Designing a nanobody against acetoacetate decarboxylase

Our target is acetoacetate decarboxylase from Actinomycetes, and the binder is a nanobody that sits against a few of its strands and an adjoining loop. Every structure and outcome here is a computer prediction, untested by experiment.

The target sequence is MSTNYPEPPWRLNGQSYAGIYRFPAALMPRLPAGVVPITLAGHAIAAVMWVDYQRGSVLEYREFLVGVLCRAGRKACLTTVSIWVDDHRSRVGGRALWGIPKEMAKFSFRHGKHAELEMSLGEAGRVTGSFRSGPTLPFSTGLTVRLVQDLNGRYRFTKLRSRCRLTFGRATLVPDVPELGFLAQGRAIAHVGLRDFSALFDV

The starting nanobody is EVQLVESGGGLVQPGGSLRLSCAASGGNLGAFIMGWFRQAPGKEREFVAAIRGSDVITAYADSVKGRFTISADNSKNTAYLQMNSLKPEDTAVYYCAKWRSVTNIDWGQGTLVTVSS

Predicted starting complex, target first:
């Protein structure tokens, strides 16, 4: 069944809440073949993001993702291990274009000084989070991410280039989903809000 | 290659003052953001203050507003953190940071500030 999705690059705008977690490397989720996780003292690094793609984006939808910091050859990258969205075109497009393993979920985001964030898989579980905002920097900063995924048995490298205003604060995450057990055993290192981001995906 | 050298940490009594310096050995501050972060034992590293060198726009954590002042001297490639009315809760290792993109942050080695009777 064919579903129309935009051609790359995707211009995306919105709000995001990110966390960096350290987790035991023994609990490593499945990674693409040949992708080597970056580890130190028996631990690996995960990046966790809640994203609300808003007006001005090629697709407007919500997303929760977990990526693992890794190497593919000599390049430091993230590889997305779990990702859920609430737009079927994003799911089909992300899988077809970039090998990003998107699945469908339901979301409830309440933005603000005390943001409340939820992703639901019904009986299969849910992820809940919160972000209590402190100061937002009044100036824009860049964020560039290299991704590597498996697309039809080959590496697909993708670059995200973005700008945002950083918001510092405190966050919680309760990943009550079986495949996120490794993250539930992790410890948060850092949290930031990525306010009013603008990005090009696949540049 | 950019290196950041922090100085000015030490032991001070509550209510006292310290001035931290962060000298950048390469490049120009103008287009970059300079910031101070701190980490107390057993806690996450937290934001303290930031300044953009080109236009001296500043930001502060709520816990330090009114007591701390960040500044920059572009002729010396140096950022400063003036810390007044210090409290025991300000005890931490203070790290200087320099960035334009959050995926490429230069960090200093840290300078210890201890506020104790």
């Amino acid at each position: 069944m064919s579903t129309n999705y935009p051609e790359p690059p995707w211009r995306l705008n919105g709000q995001s809440y990110a966390g960096i977690y350290r987790f035991p490397a023994a609990l490593m989720p499945r990674l693409p073949a040949g992708v080597v996780p970056i580890t130190l003292a028996g631990h690996a690094i995960a990046a966790v993001m809640w994203v609300d793609y808003q007006r001005g984006s090629v697709l407007e939808y919500r997303e929760f993702l977990v990526g693992v910091l890794c190497r593919a050859g000599r390049k430091a990258c993230l590889t997305t291990v779990s990702i859920w969205v609430d737009d079927h075109r994003s799911r089909v497009g992300g899988r077809a274009l970039w090998g990003i393993p998107k699945e469908m979920a339901k979301f409830s985001f309440r933005h603000g000084k005390h943001a409340e964030l939820e992703m639901s898989l019904g009986e299969a579980g849910r992820v809940t989070g919160s972000f209590r905002s402190g100061p937002t920097l009044p100036f824009s900063t860049g964020l560039t991410v290299r991704l590597v995924q498996d697309l039809n048995g080959r590496y697909r490298f993708t670059k995200l280039r973005s700008r945002c205003r950083l918001t510092f604060g405190r966050a919680t995450l309760v990943p009550d989903v079986p495949e996120l057990g490794f993250l539930a055993q992790g410890r948060a290192i850092a949290h930031v809000g990525l306010r009013d981001f603008s990005a090009l995906f696949d540049v | 290659e950019v290196q950041l050298v922090e100085s000015g940490g030490g032991l001070v009594q509550p209510g006292g003052s310290l001035r931290l310096s962060c000298a950048a050995s390469g490049g120009n501050l103008g287009a970059f953001i300079m910031g101070w972060f701190r980490q107390a034992p057993g806690k996450e590293r937290e934001f303290v203050a930031a300044i953009r060198g080109s236009d001296v726009i500043t930001a502060y954590a709520d816990s330090v507003k009114g007591r701390f002042t960040i500044s920059a001297d572009n002729s010396k490639n140096t950022a400063y953190l003036q810390m007044n009315s210090l409290k025991p809760e300000d005890t931490a290792v203070y790290y200087c940071a320099k960035w334009r993109s959050v995926t490429n942050i230069d960090w200093g080695q840290g300078t210890l500030v201890t506020v104790s009777s």

Numbering runs sequentially along each chain, with no antibody scheme. The nanobody's framework residues Phe37 and Phe47, together with CDR1 and CDR2, cover a greasy patch formed by the target's Pro135, Leu137, Pro138, Phe139 and Phe168. CDR3 lies along the target strand from Thr141 to Thr144. Replacements are always in the nanobody, and each mutant is compared with the parent sequence, meaning the best design so far.

We begin with Arg52Ser, Val102Ile and Thr103Val. Arg52 rests on the target's Phe139, Val102 touches Leu143 and Leu166, and Thr103 hydrogen-bonds to the backbone of Thr144. Compared with the parent sequence, this mutant is predicted to reduce affinity sharply. It has no reliable placement on the target, so we cannot read new contacts or single out a cause.

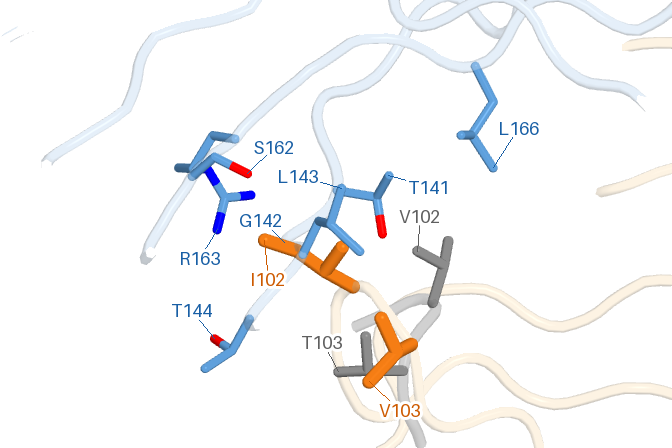
Val102Ile and Thr103Val overlaid on the parent pose near Leu143, Thr144 and Leu166, with old side chains gray, new ones orange and target residues blue. These views use one predicted model apiece and draw its polar contacts as dashes; the text follows the consensus of the predictions, so the two can differ.

Now take Thr103Ile alone. Besides its hydrogen bond, the threonine leans on the target's Leu143 and Thr144. Following this replacement, the nanobody is expected to bind far less tightly. Its position becomes uncertain, plausibly because isoleucine has no polar group to offer the exposed backbone.

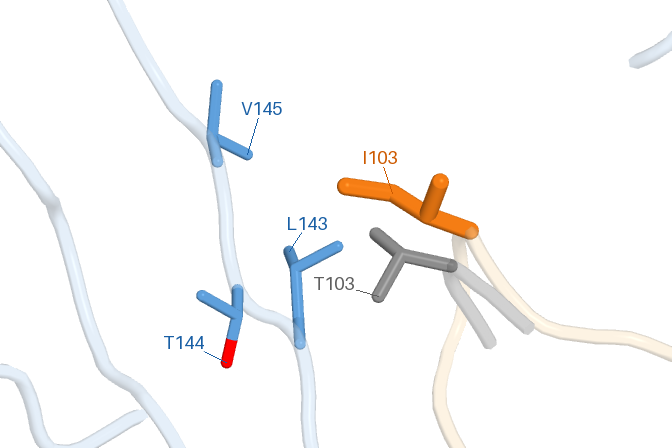
Thr103Ile overlaid on the parent pose beside the target's Leu143, Thr144 and Val145.

Ile57Arg changes a CDR2 residue that lies against the target's Pro138 and Phe139. This mutant probably binds much less strongly. No dependable pose emerges, and a long, charged side chain may be a poor match for those two nonpolar rings.

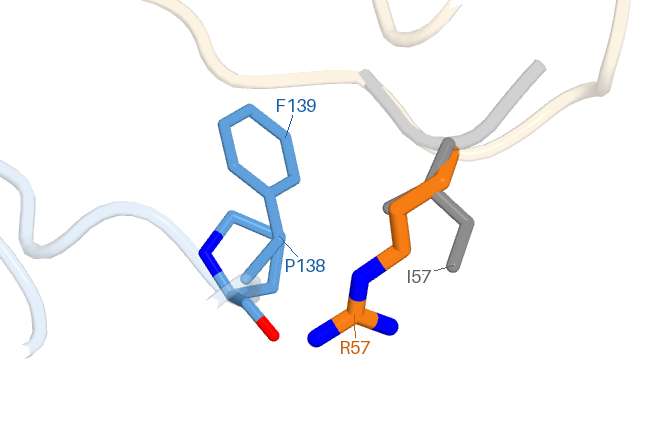
Ile57Arg overlaid on the parent pose beside the target's Pro138 and Phe139.

Next come Ala50Ile, Ser101Val and Thr103Asn. Ala50 grazes the target's Leu137 and Phe139, while Ser101 and Thr103 hydrogen-bond to the backbone of Gly142 and Thr144, respectively. Predicted binding trails that of the parent sequence by a wide margin. The pose is unresolved. Valine cannot make serine's side-chain bond, though any of the three replacements could be responsible.

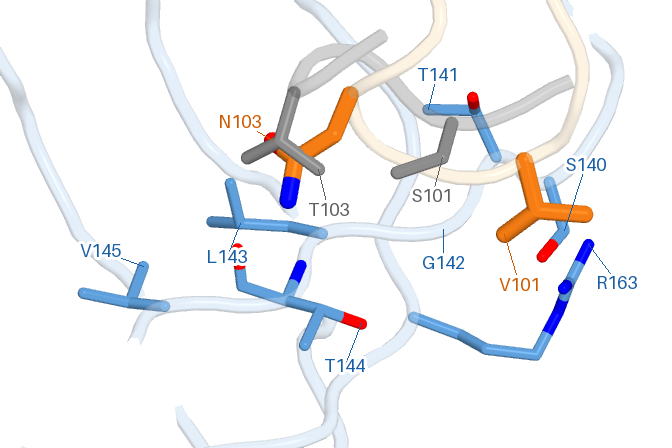
Ser101Val and Thr103Asn overlaid on the parent pose along the target's Ser140 to Val145.

Trp99His, Ser101Gln and Val102His all fall in CDR3, where Trp99 hydrogen-bonds to the target's Thr141 and the other two bond to Gly142. The combination is likely a major setback. With no trustworthy pose, we can only suspect that it disturbs the close fit along the strand.

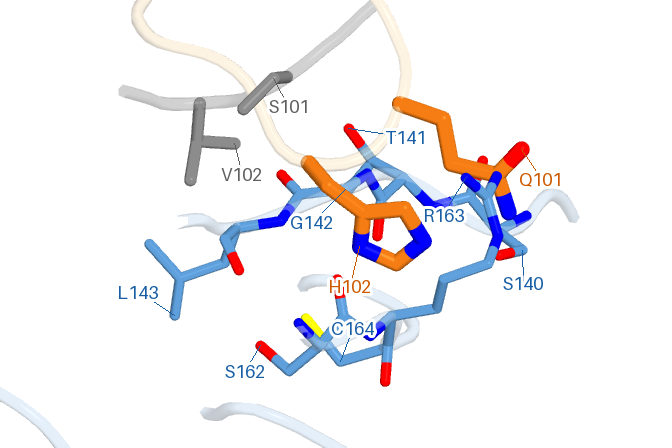
Ser101Gln and Val102His overlaid on the parent pose near the target's Thr141, Gly142 and Leu143.

Consider Ile57Lys, Arg100His and Thr103Ser. Ile57 covers the target's Pro138 and Phe139, Arg100 bonds through its backbone to Thr141 and Gly142, and Thr103 meets Thr144. The trio is predicted to lower affinity greatly. The placement is unclear, and although serine keeps a hydroxyl, lysine again brings charge to the greasy patch.

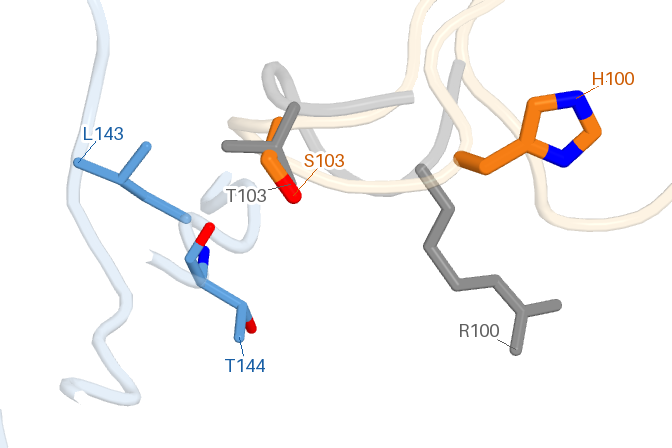
Thr103Ser and Arg100His overlaid on the parent pose, with the target's Leu143 and Thr144.

Arg52Leu, Ile57Arg and Ser101Lys replace two residues touching the target's Phe139 and one bonded to Gly142. With these, the nanobody is expected to bind much less tightly. There is no convincing pose, and since Ile57Arg does badly alone, we learn little about its companions.

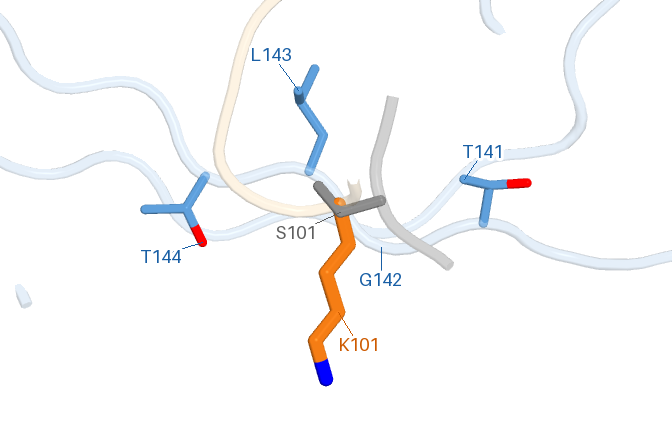
Ser101Lys beside the target's Thr141 to Thr144.

In Ile33Arg, Ile57Tyr and Arg100Tyr, both original isoleucines contact the target's Phe139, and the arginine's backbone pairs with Gly142. This mutant probably binds far more weakly. Its pose is uncertain, perhaps because larger, more polar groups crowd Phe139.

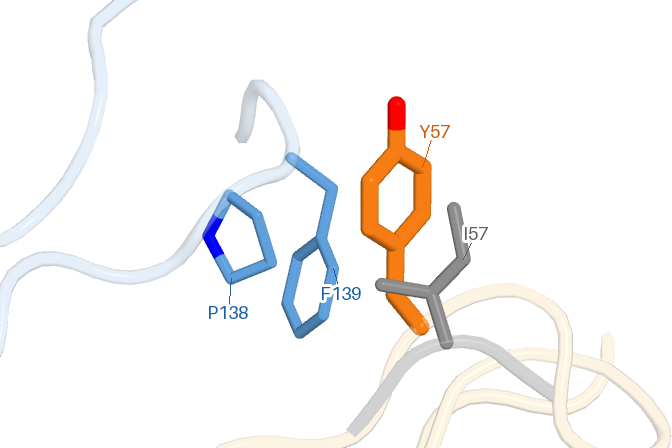
Ile57Tyr overlaid on the parent pose beside the target's Pro138 and Phe139.

We turn to Thr58Ser, Trp99Arg and Arg100Gln. Thr58 only brushes the target's Pro138, whereas the other two hydrogen-bond to Thr141. Computed binding falls far behind that of the parent sequence. No firm placement is found. Losing the tryptophan ring is one candidate explanation, but it is not tested separately.

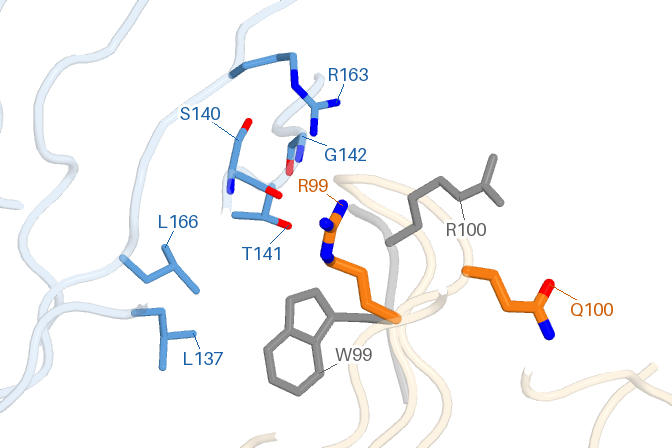
Trp99Arg and Arg100Gln overlaid on the parent pose near the target's Thr141, Gly142 and Arg163.

Ile33Leu, Ala50Asp and Thr103Val alter two neighbors of the target's Phe139 and the partner of Thr144. Together they are likely a large step backward. The pose is again unreliable. Aspartate would put charge beside nonpolar residues, and valine lacks the hydroxyl, so either may contribute.

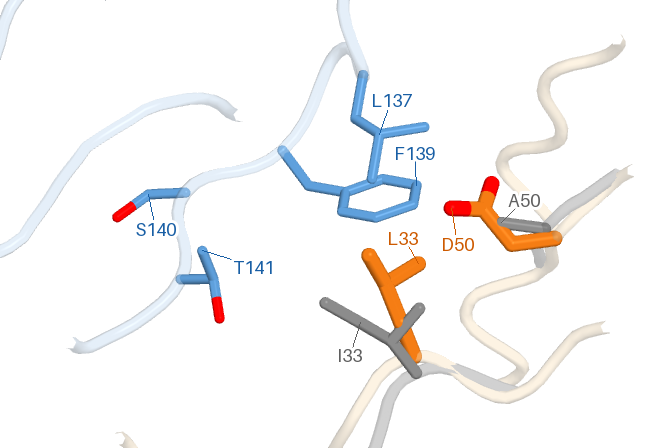
Ile33Leu and Ala50Asp overlaid on the parent pose near the target's Leu137 and Phe139.

Now try Ile57Val, Val102Lys and Asn104Ser. Ile57 sits on the target's Pro138 and Phe139, Val102 on Leu143 and Leu166, and Asn104 has no lasting contact. The set is predicted to cut affinity steeply. We get no credible pose, and lysine's charge between two leucines is one possible reason.

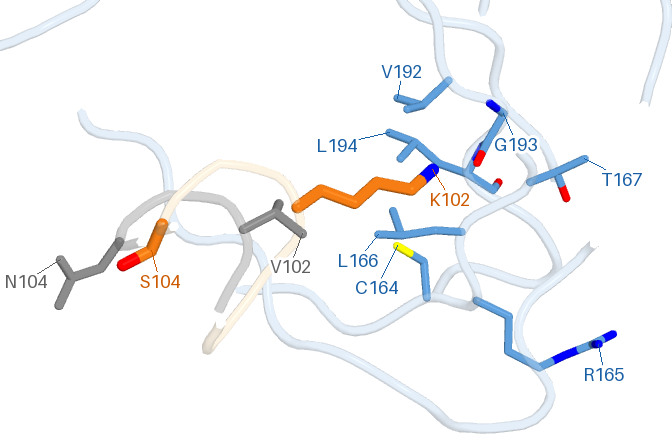
Val102Lys and Asn104Ser overlaid on the parent pose near the target's Leu166 and Leu194.

Val102Leu changes only the valine, which touches the target's Leu143 and Leu166 and pairs backbone to backbone with Gly142. Following this replacement, the nanobody is expected to bind more tightly. Leucine keeps the Gly142 bond and the Leu166 contact, and trades Leu143 for Thr141, while Arg100 loses its bond to Thr141. The longer nonpolar side chain may fill this space better. This mutant becomes the parent sequence.

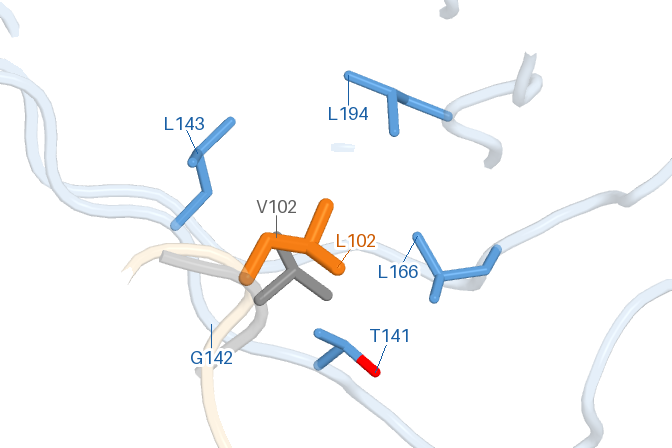
Val102Leu among the target's Thr141, Gly142, Leu143, Leu166 and Leu194.

On that background come Leu29Ile, Arg100Trp and Asn104Asp. Only Arg100 steadily contacts the target, through its backbone bond to Gly142. This mutant probably binds more strongly. Trp100 keeps that bond and adds contact with the target's Arg163, while the other two still make none. An aromatic ring should suit an arginine neighbor better than another positive charge does, though we cannot divide the credit. All three carry forward.

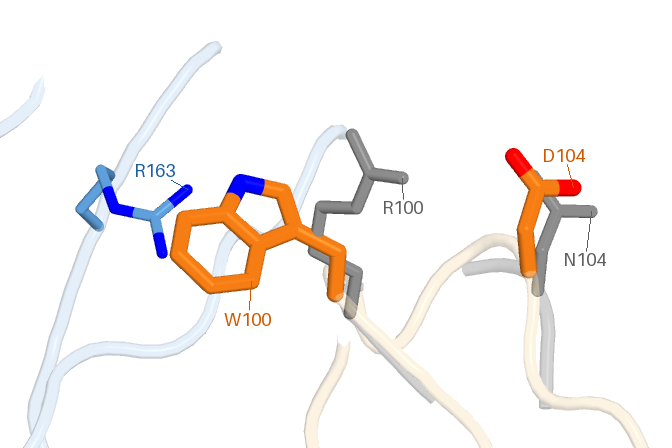
Arg100Trp and Asn104Asp, with the target's Arg163.

Next are Phe32Tyr, Thr103Asn and Ile105Leu. Thr103 now just hydrogen-bonds to the target's Thr144 backbone, and the others have no regular contact. Predicted binding surpasses that of the parent sequence. Asn103 preserves the bond and also nestles against Thr144, which may help, while Tyr32 and Leu105 add no contacts to explain the gain. Thr103Asn appeared earlier in a mutant that fared poorly, so context seems to matter. We keep all three.

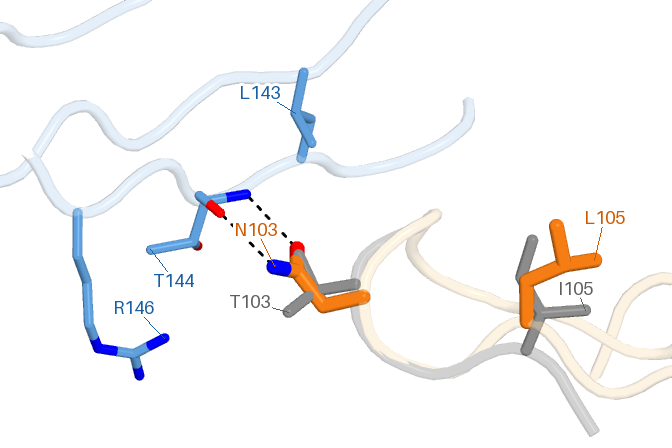
Thr103Asn and Ile105Leu, with the target's Leu143, Thr144 and Arg146.

Then we have Ile33Leu, Trp99Phe and Trp100Glu. Ile33 touches the target's Phe139, Trp99 bonds to and rests on Thr141, and Trp100 lies against Arg163. This is likely a severe setback. No pose is dependable. Phenylalanine lacks tryptophan's hydrogen-bond donor, and any attraction between glutamate and Arg163 appears insufficient to rescue the combination.

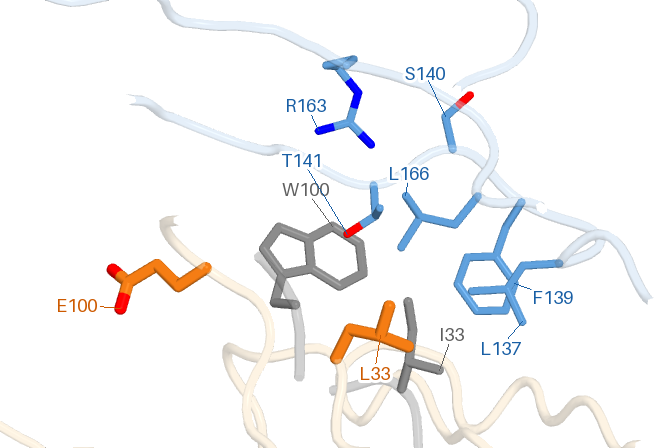
Ile33Leu and Trp100Glu, with the target's Phe139, Thr141 and Arg163.

Ala50Val, Leu102Met and Asn103Ala replace residues that respectively graze the target's Leu137 and Phe139, touch Thr141 and Leu166, and bond to Thr144. The mutant is predicted to reduce affinity greatly. Val50 makes fuller contact with both neighbors, and Met102 keeps Thr141 and the Gly142 bond but swaps Leu166 for Leu143. Ala103 makes no steady contact, and Ser101 loses its bond to Gly142. The missing hydrogen bonds may outweigh the added packing, and the parent sequence stays.

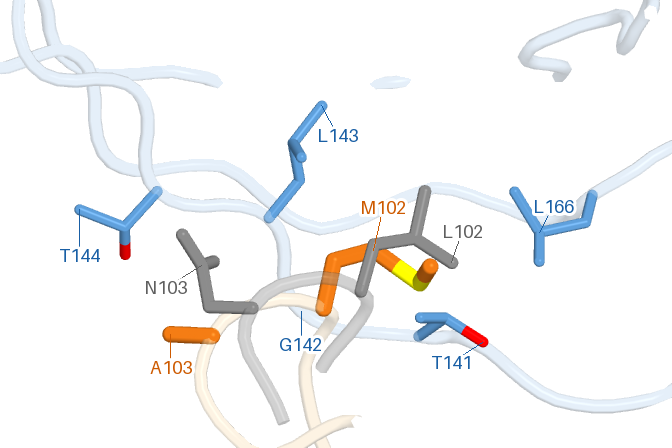
Leu102Met and Asn103Ala beside the target's Thr141 to Thr144 and Leu166.

The best design therefore carries Leu29Ile, Phe32Tyr, Arg100Trp, Val102Leu, Thr103Asn, Asn104Asp and Ile105Leu. It is predicted to bind far better than the start, with a confidently modelled interface.

Its sequence is EVQLVESGGGLVQPGGSLRLSCAASGGNIGAYIMGWFRQAPGKEREFVAAIRGSDVITAYADSVKGRFTISADNSKNTAYLQMNSLKPEDTAVYYCAKWWSLNDLDWGQGTLVTVSS

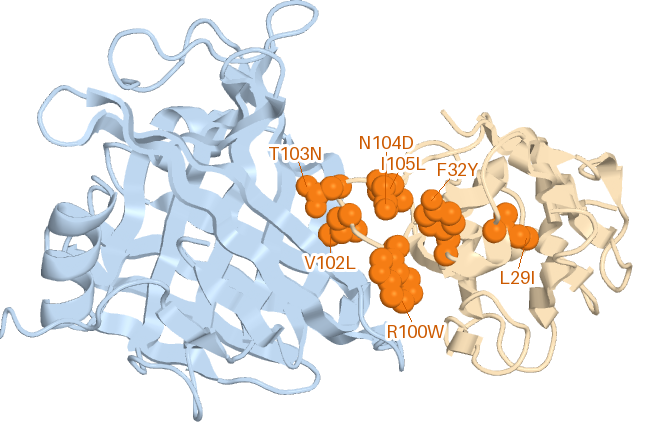
The final complex, with the target pale blue, the nanobody pale orange and side chains that differ from the start as orange spheres.

So what does this target want? At its greasy patch, the predictions favor keeping the nanobody's Ile33, Phe37, Phe47, Arg52 and Ile57, most of them nonpolar. Along its strand, they favor CDR3 backbone pairing with Gly142, supported by Trp99 at Thr141, Trp100 against Arg163 and the small hydroxyl of Ser101 at Gly142. The clearest single gain is leucine at position 102, reaching Thr141 and Leu166, and position 103 seems to need a polar side chain, such as asparagine, for the Thr144 backbone. The predictions argue against charge at position 57 and a nonpolar residue at 103, and, less certainly because those replacements came in groups, against charge at 102 or giving up Trp99 or Ser101.